The surface that this antibody Fv covered on its target, a PA4642 family protein from Kistimonas, lay mostly in the C-terminal part of the chain. It comprised a polar loop, the helices that follow it and the short tail beyond them.

Target sequence: MNKKDKQKVIGETLSNEQLKTFLTLEPADHTHPDYHILLRAYRALTAENFARFLHFFVEEGKNLQAPGPDQGTIADLVSQHKQSADYLKALQTLSSS

Starting design: VH: EVQLVESGGGLVQPGKSLKLSCEASGFTFSKYNMHWVRQAPGRGLESVAYINFKSSSIKYADAVKGRFTVSRDNAKNLLFLQMNILKSEDTAMYYCARQNVLVLYWGQGTMVTVSS VL: DIQMTQSPSSLPASLGDRVTINCQASQDISDTLNWYQQKPGKAPKLLIYYADSLADGVPSRFSGSGSGRDSSFTISSLESEDIGSYYCQQLKNGRATFGPGTKLEIK

All structures and outcomes here came from a structure prediction model rather than measurement, and real binding may differ. Residues are numbered sequentially along each chain, and binder residues are labelled heavy or light.

At the start, the heavy chain lay across the target loop around Gln65 and reached to target Ser95. The light chain covered the target helices from Asp76 to Gln92. Each mutant was made from the best design so far, called the parent, and compared with it.

## Mutant 1

Heavy Phe53→Leu/Tyr105→Pro was strongly disfavored by the calculation. In the parent, heavy Phe53 rested against target Gln65, Ala66 and Pro67, while heavy Tyr105 only grazed target Gln92. The mutant could not be placed reliably on the target. Proline restricts the backbone and might have distorted CDR-H3, but the paired substitutions left the cause uncertain.

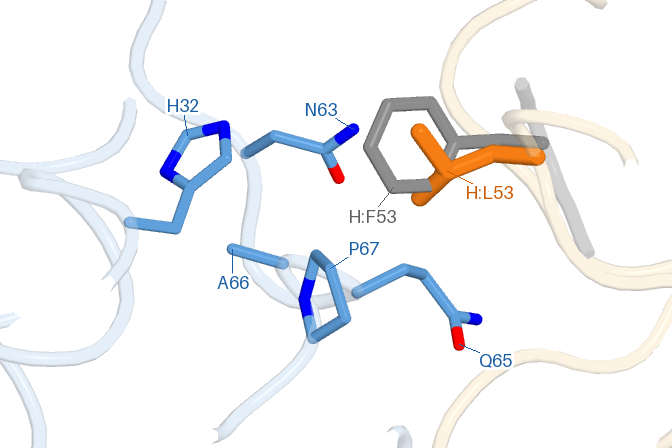
Heavy Phe53→Leu is laid onto the parent's pose, with the old side chain gray, the new one orange, and target His32, Asn63, Gln65, Ala66 and Pro67 blue. Here and below, any dashes link polar atoms that lie close in one sampled model; the text counts only contacts that most of the models share.

## Mutant 2

With heavy Gln99→Ala, predicted affinity was far lower. The glutamine had hydrogen-bonded to target Gln65 through its backbone, which alanine could in principle also do, yet no convincing complex formed. That contact did not explain the loss; perhaps the side chain supported the shape of CDR-H3.

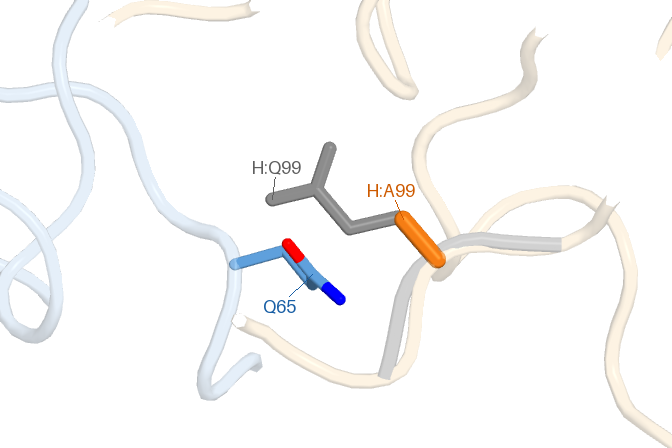
Heavy Gln99→Ala is superimposed on the parent's pose beside target Gln65.

## Mutant 3

Heavy Val103→Ile scored about level with the parent and was not kept. The longer side chain turned a glancing contact with target Gln92 into packing, but heavy Asn33 stopped packing against target Gln65. The gain and loss may have offset each other.

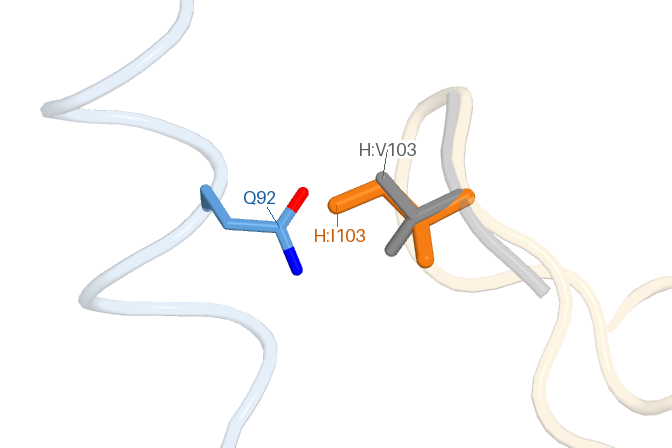
Heavy Val103→Ile is shown with target Gln92.

## Mutant 4

Heavy Gln99→Met/light Asp28→Gln was much less likely to bind, by the model, which found no dependable pose. Light Asp28 had only brushed target Lys82, so suspicion fell on heavy position 99, beside target Gln65. Methionine is about as long as glutamine but lacks its amide, suggesting that bulk alone was insufficient there.

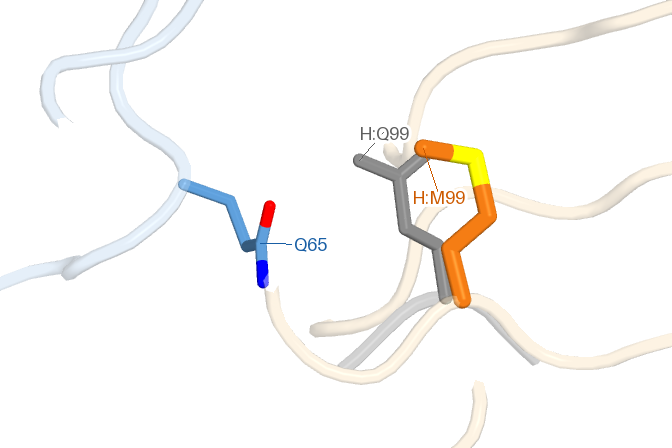
Heavy Gln99→Met is shown with target Gln65.

## Mutant 5

Heavy Phe53→Asn/Leu102→Gln was predicted to impair binding severely. Both substitutions put polar amides where hydrophobic groups had met the target, the phenylalanine at Gln65 through Pro67 and the leucine at Ala75. The mutant's placement was uncertain. Burying an amide without a hydrogen-bond partner is costly, and either position could have suffered for it.

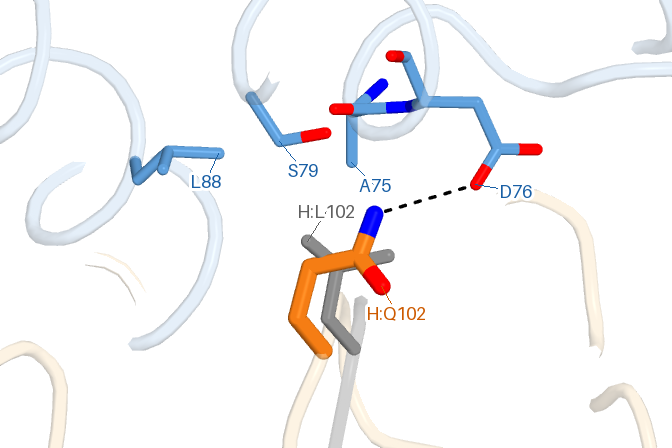
Heavy Leu102→Gln appears with target Ala75, Asp76, Ser79 and Leu88.

## Mutant 6

Heavy Asn33→Asp scored far below the parent. The asparagine had packed against target Gln65 and hydrogen-bonded to it, whereas the mutant had no reliable binding mode. Aspartate has nearly the same shape, so the likely cause was its negative charge or the loss of the amide's hydrogen-bond donor.

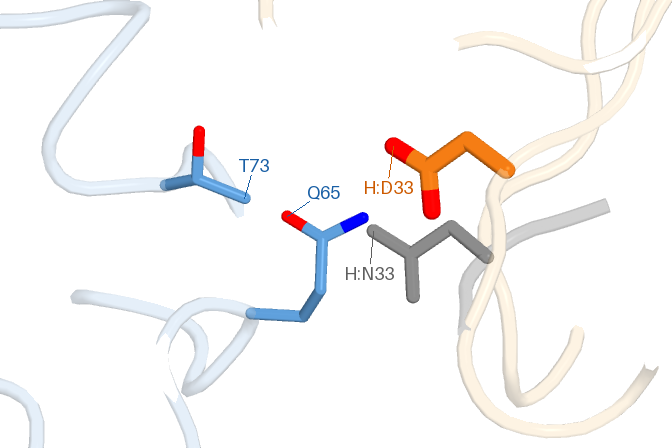
Heavy Asn33→Asp is drawn with target Gln65 and Thr73.

## Mutant 7

Heavy Tyr32→His/light Asn93→Tyr was favored by the calculation and became the parent. Light Tyr93 kept the asparagine's backbone hydrogen bond and packing with target Asp76. It also lay against target Asp70 and Gly72 and hydrogen-bonded to Asp70 and Gln80, as suits a broad ring tipped with a hydroxyl.

Heavy His32 gave up the hydrogen bond to the backbone of target Ser95 and only skimmed Gln65. Elsewhere, heavy Asn100 gained packing on target Ser95, and light Lys92 a hydrogen bond to target Ser79. The contacts pointed to the new tyrosine as the source of the gain, although it was not tested alone.

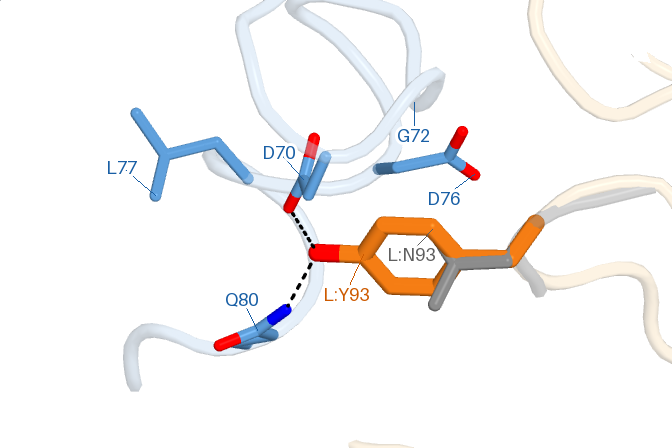
Light Asn93→Tyr is shown with target Asp70, Gly72, Asp76, Leu77 and Gln80.

## Mutant 8

With light Ser30→Asn, predicted affinity was higher, and the substitution was carried forward. Serine had scarcely reached target Ser79 and His81. The longer asparagine hydrogen-bonded to the target backbone at Ser79, Gln80 and His81, where a helix gives way to a loop. Helix ends expose backbone groups that an amide can satisfy, and this apparently outweighed the loss of packing between light Tyr50 and target Lys89.

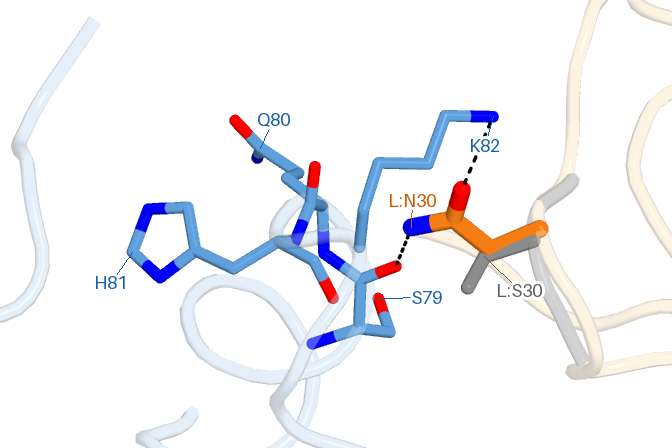
Light Ser30→Asn appears with target Ser79, Gln80, His81 and Lys82.

## Mutant 9

Heavy His32→Gln/Phe53→Tyr left predicted affinity about the same, and the parent stood. Heavy Gln32 formed a hydrogen bond to target Gln65. Heavy Tyr53 kept most of the ring's packing, losing target Asn63 but hydrogen-bonding to the target's own His32, and heavy Lys54 settled against target Pro67. The new polar contacts may only have repaid the cost of displacing water.

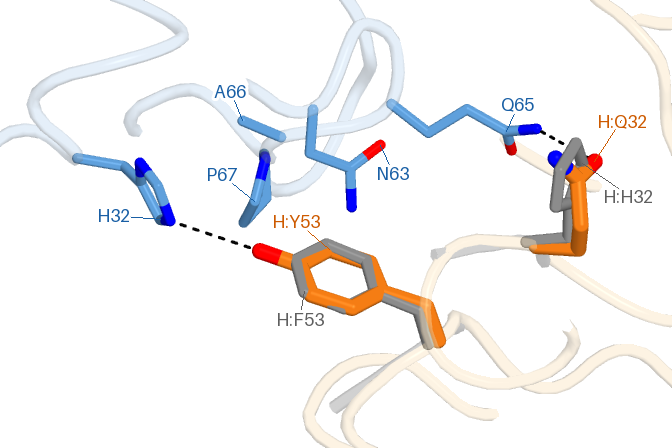
Heavy His32→Gln/Phe53→Tyr is drawn with target His32, Asn63, Gln65, Ala66 and Pro67.

## Mutant 10

Heavy Leu102→Ile/light Ser53→Arg was heavily disfavored, and the model gave no trustworthy complex. Heavy Leu102 had packed against target Ala75 and Leu88, where isoleucine, branching closer to the backbone, might have fitted poorly. Light Ser53 had lain at the edge of target Lys89, so arginine could have brought like charges together. Either effect might have been responsible.

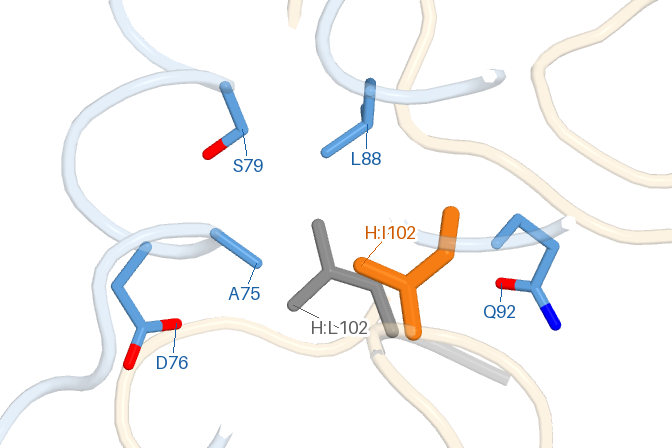
Heavy Leu102→Ile is laid onto the parent's pose with target Ala75, Asp76, Ser79, Leu88 and Gln92.

## Mutant 11

For heavy Asn33→Val/light Asp28→Gln, predicted affinity fell sharply, and no pose was secure. In this parent, heavy Asn33 hydrogen-bonded to target Gln65 through both backbone and side chain, and light Asp28 formed a salt bridge with target Lys82. The mutant removed both the amide and the charge. The earlier result with aspartate made heavy position 33 the stronger suspect.

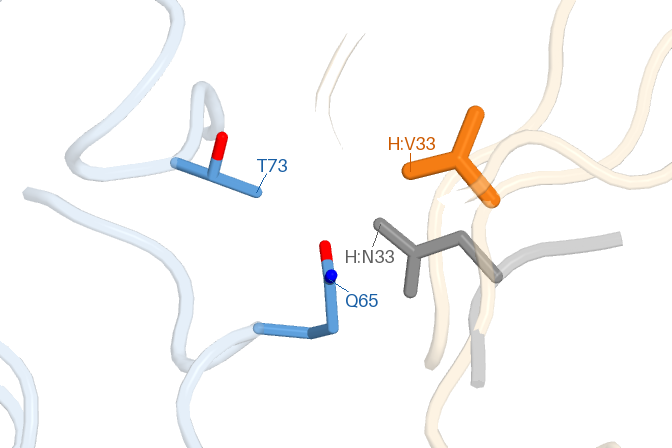
Heavy Asn33→Val is shown with target Gln65 and Thr73.

## Mutant 12

Heavy His32→Tyr/light Asn30→Asp was far less likely to bind, by the model, and could not be positioned with confidence. The heavy substitution merely restored the starting residue in place of a histidine that hardly met target Gln65. The aspartate was more suspect: unlike asparagine, its side chain could not donate hydrogen bonds to the target backbone from Ser79 to His81, and carbonyl oxygens there would tend to repel it.

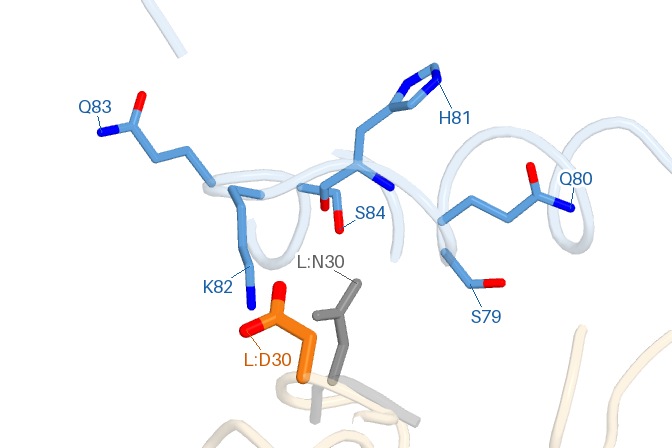
Light Asn30→Asp appears with the target stretch from Ser79 to Ser84.

## Mutant 13

Heavy His32→Tyr/Asn100→Arg was neither favored nor disfavored by the calculation, so the parent remained. Heavy Asn100 had packed against and hydrogen-bonded to target Ser95. Arginine instead bonded to the backbone of target Leu94 and rested on Ser96, apparently an even exchange. Heavy Tyr32, like the histidine, only grazed target Gln65, and heavy Ser57 lost its packing on target Gln71.

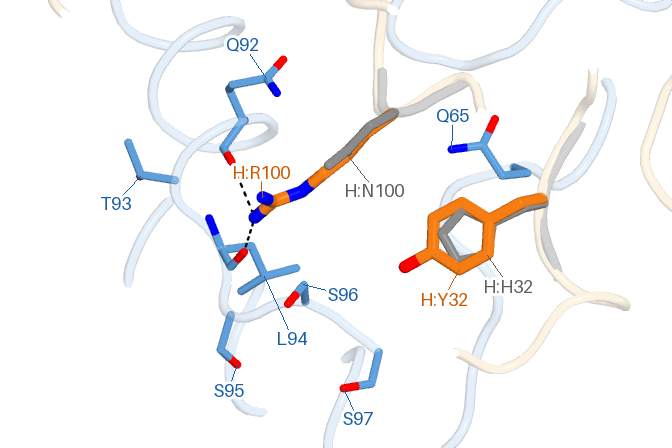
Heavy His32→Tyr/Asn100→Arg is drawn with target Gln65 and Gln92 through Ser97.

## Mutant 14

Heavy His32→Tyr/Phe53→Leu was predicted to improve binding and became the parent. This time heavy Tyr32 regained its hydrogen bond to the backbone of target Ser95. Heavy Leu53 kept hydrophobic contact with target Gln65 and Pro67 while releasing Asn63 and Ala66, and light Tyr50 again packed against target Lys89.

Heavy Asn33 lost a hydrogen bond to target Gln65, light Asn30 its bond to target Gln80, and heavy Asn100 its packing on target Ser95. These mixed changes did not clearly explain the gain or assign it to either substitution. Leucine's acceptance here did suggest that proline had caused the trouble in mutant 1.

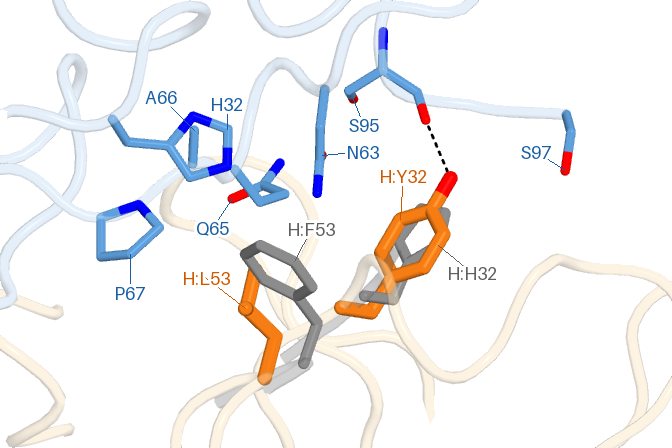
Heavy His32→Tyr/Phe53→Leu is shown with target His32, Asn63, Gln65, Ala66, Pro67, Ser95 and Ser97.

## Mutant 15

Heavy Phe27→Gln/light Tyr50→Leu scored alongside the parent and was not retained. Heavy position 27 lost a marginal contact with target Ser97. Light Leu50 still covered target Leu88 and Lys89 but lacked the tyrosine's packing and hydrogen bond with Gln92. A new bond from the backbone of heavy Leu102 to target Gln92 may have compensated.

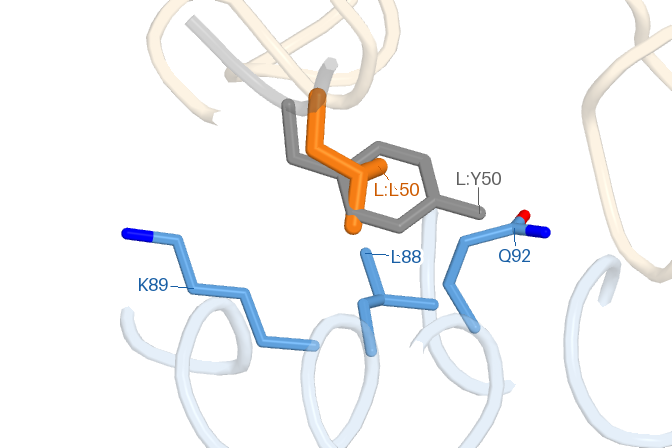
Light Tyr50→Leu appears with target Leu88, Lys89 and Gln92.

## Mutant 16

Light Asp31→Asn/Tyr93→Val scored below the parent. Valine preserved the contacts with target Asp76 but lost those the tyrosine had made with Asp70, Gly72 and Gln80. Light Asn31 only skimmed target Ala85, against which aspartate had packed, and light Asn30 lost a hydrogen bond to target Lys82. The result fitted a role for the tyrosine's reach, though both substitutions could have contributed.

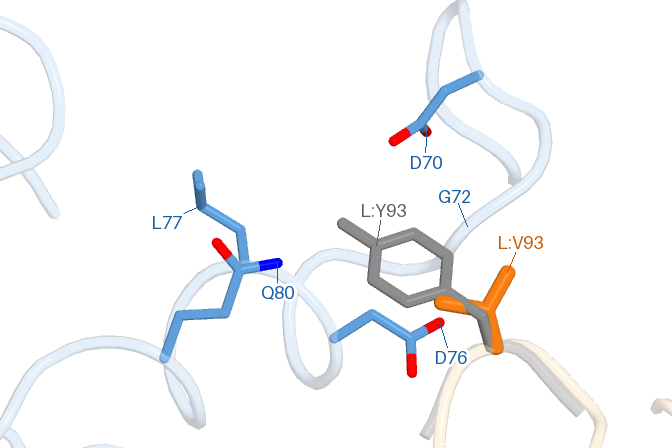
Light Tyr93→Val is drawn with target Asp70, Gly72, Asp76, Leu77 and Gln80.

## Mutant 17

Light Asp28→Gln made little difference to predicted affinity and was not adopted. The salt bridge with target Lys82 dwindled to a faint contact, and light Asn30 lost its hydrogen bond to the same lysine. Salt bridges exposed to water often contribute little, which may have applied here. This tolerance further implicated the heavy substitutions in mutants 4 and 11.

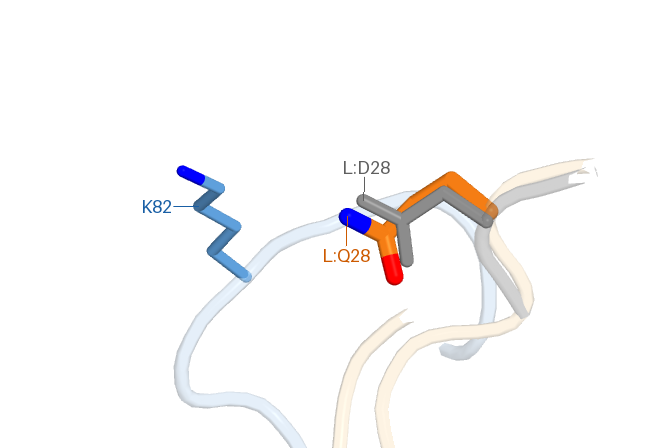
Light Asp28→Gln is shown with target Lys82.

## The resulting design

The best design was mutant 14, which was far more likely to bind than the starting Fv, by the model, and had a confidently predicted interface. It carried heavy Phe53→Leu and light Ser30→Asn/Asn93→Tyr, heavy position 32 having returned to tyrosine.

Final design: VH: EVQLVESGGGLVQPGKSLKLSCEASGFTFSKYNMHWVRQAPGRGLESVAYINLKSSSIKYADAVKGRFTVSRDNAKNLLFLQMNILKSEDTAMYYCARQNVLVLYWGQGTMVTVSS VL: DIQMTQSPSSLPASLGDRVTINCQASQDINDTLNWYQQKPGKAPKLLIYYADSLADGVPSRFSGSGSGRDSSFTISSLESEDIGSYYCQQLKYGRATFGPGTKLEIK

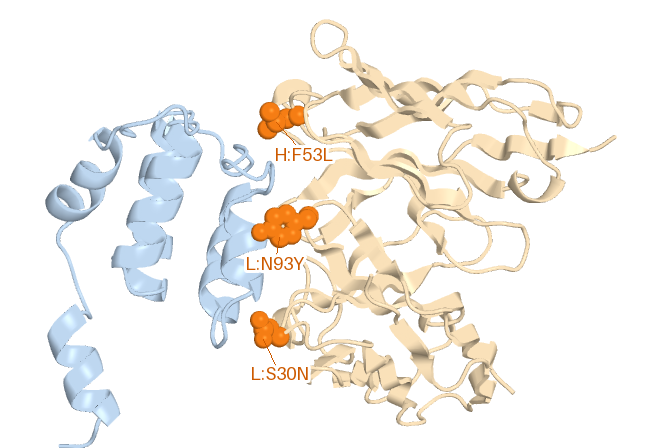
The whole final complex is shown with the target pale blue, the binder pale orange and the side chains that differ from the start as orange spheres.

On the light chain, the predictions favored a neutral amide at position 30 against the target backbone around Ser79 and His81, the only gain traced to a single substitution. They also appeared to favor tyrosine at light 93, spanning target Asp70 to Gln80. Light 50 covered target Leu88 and Lys89 with either tyrosine or leucine, and the charge at light 28 was dispensable.

On the heavy chain, the predictions favored keeping Asn33 and Gln99 near target Gln65, and probably Leu102 against target Ala75 and Leu88. Heavy 53 suited leucine or an aromatic ring over target Pro67, with leucine scoring best in combination with heavy Tyr32. Heavy Tyr32 and Asn100 held target Ser95, although both positions tolerated alternatives.

The clearest substitutions to avoid were aspartate at heavy 33 and alanine at heavy 99. Paired substitutions also cast doubt on valine at heavy 33, methionine at heavy 99, polar or β-branched residues at heavy 102, proline at heavy 105, aspartate at light 30 and arginine at light 53.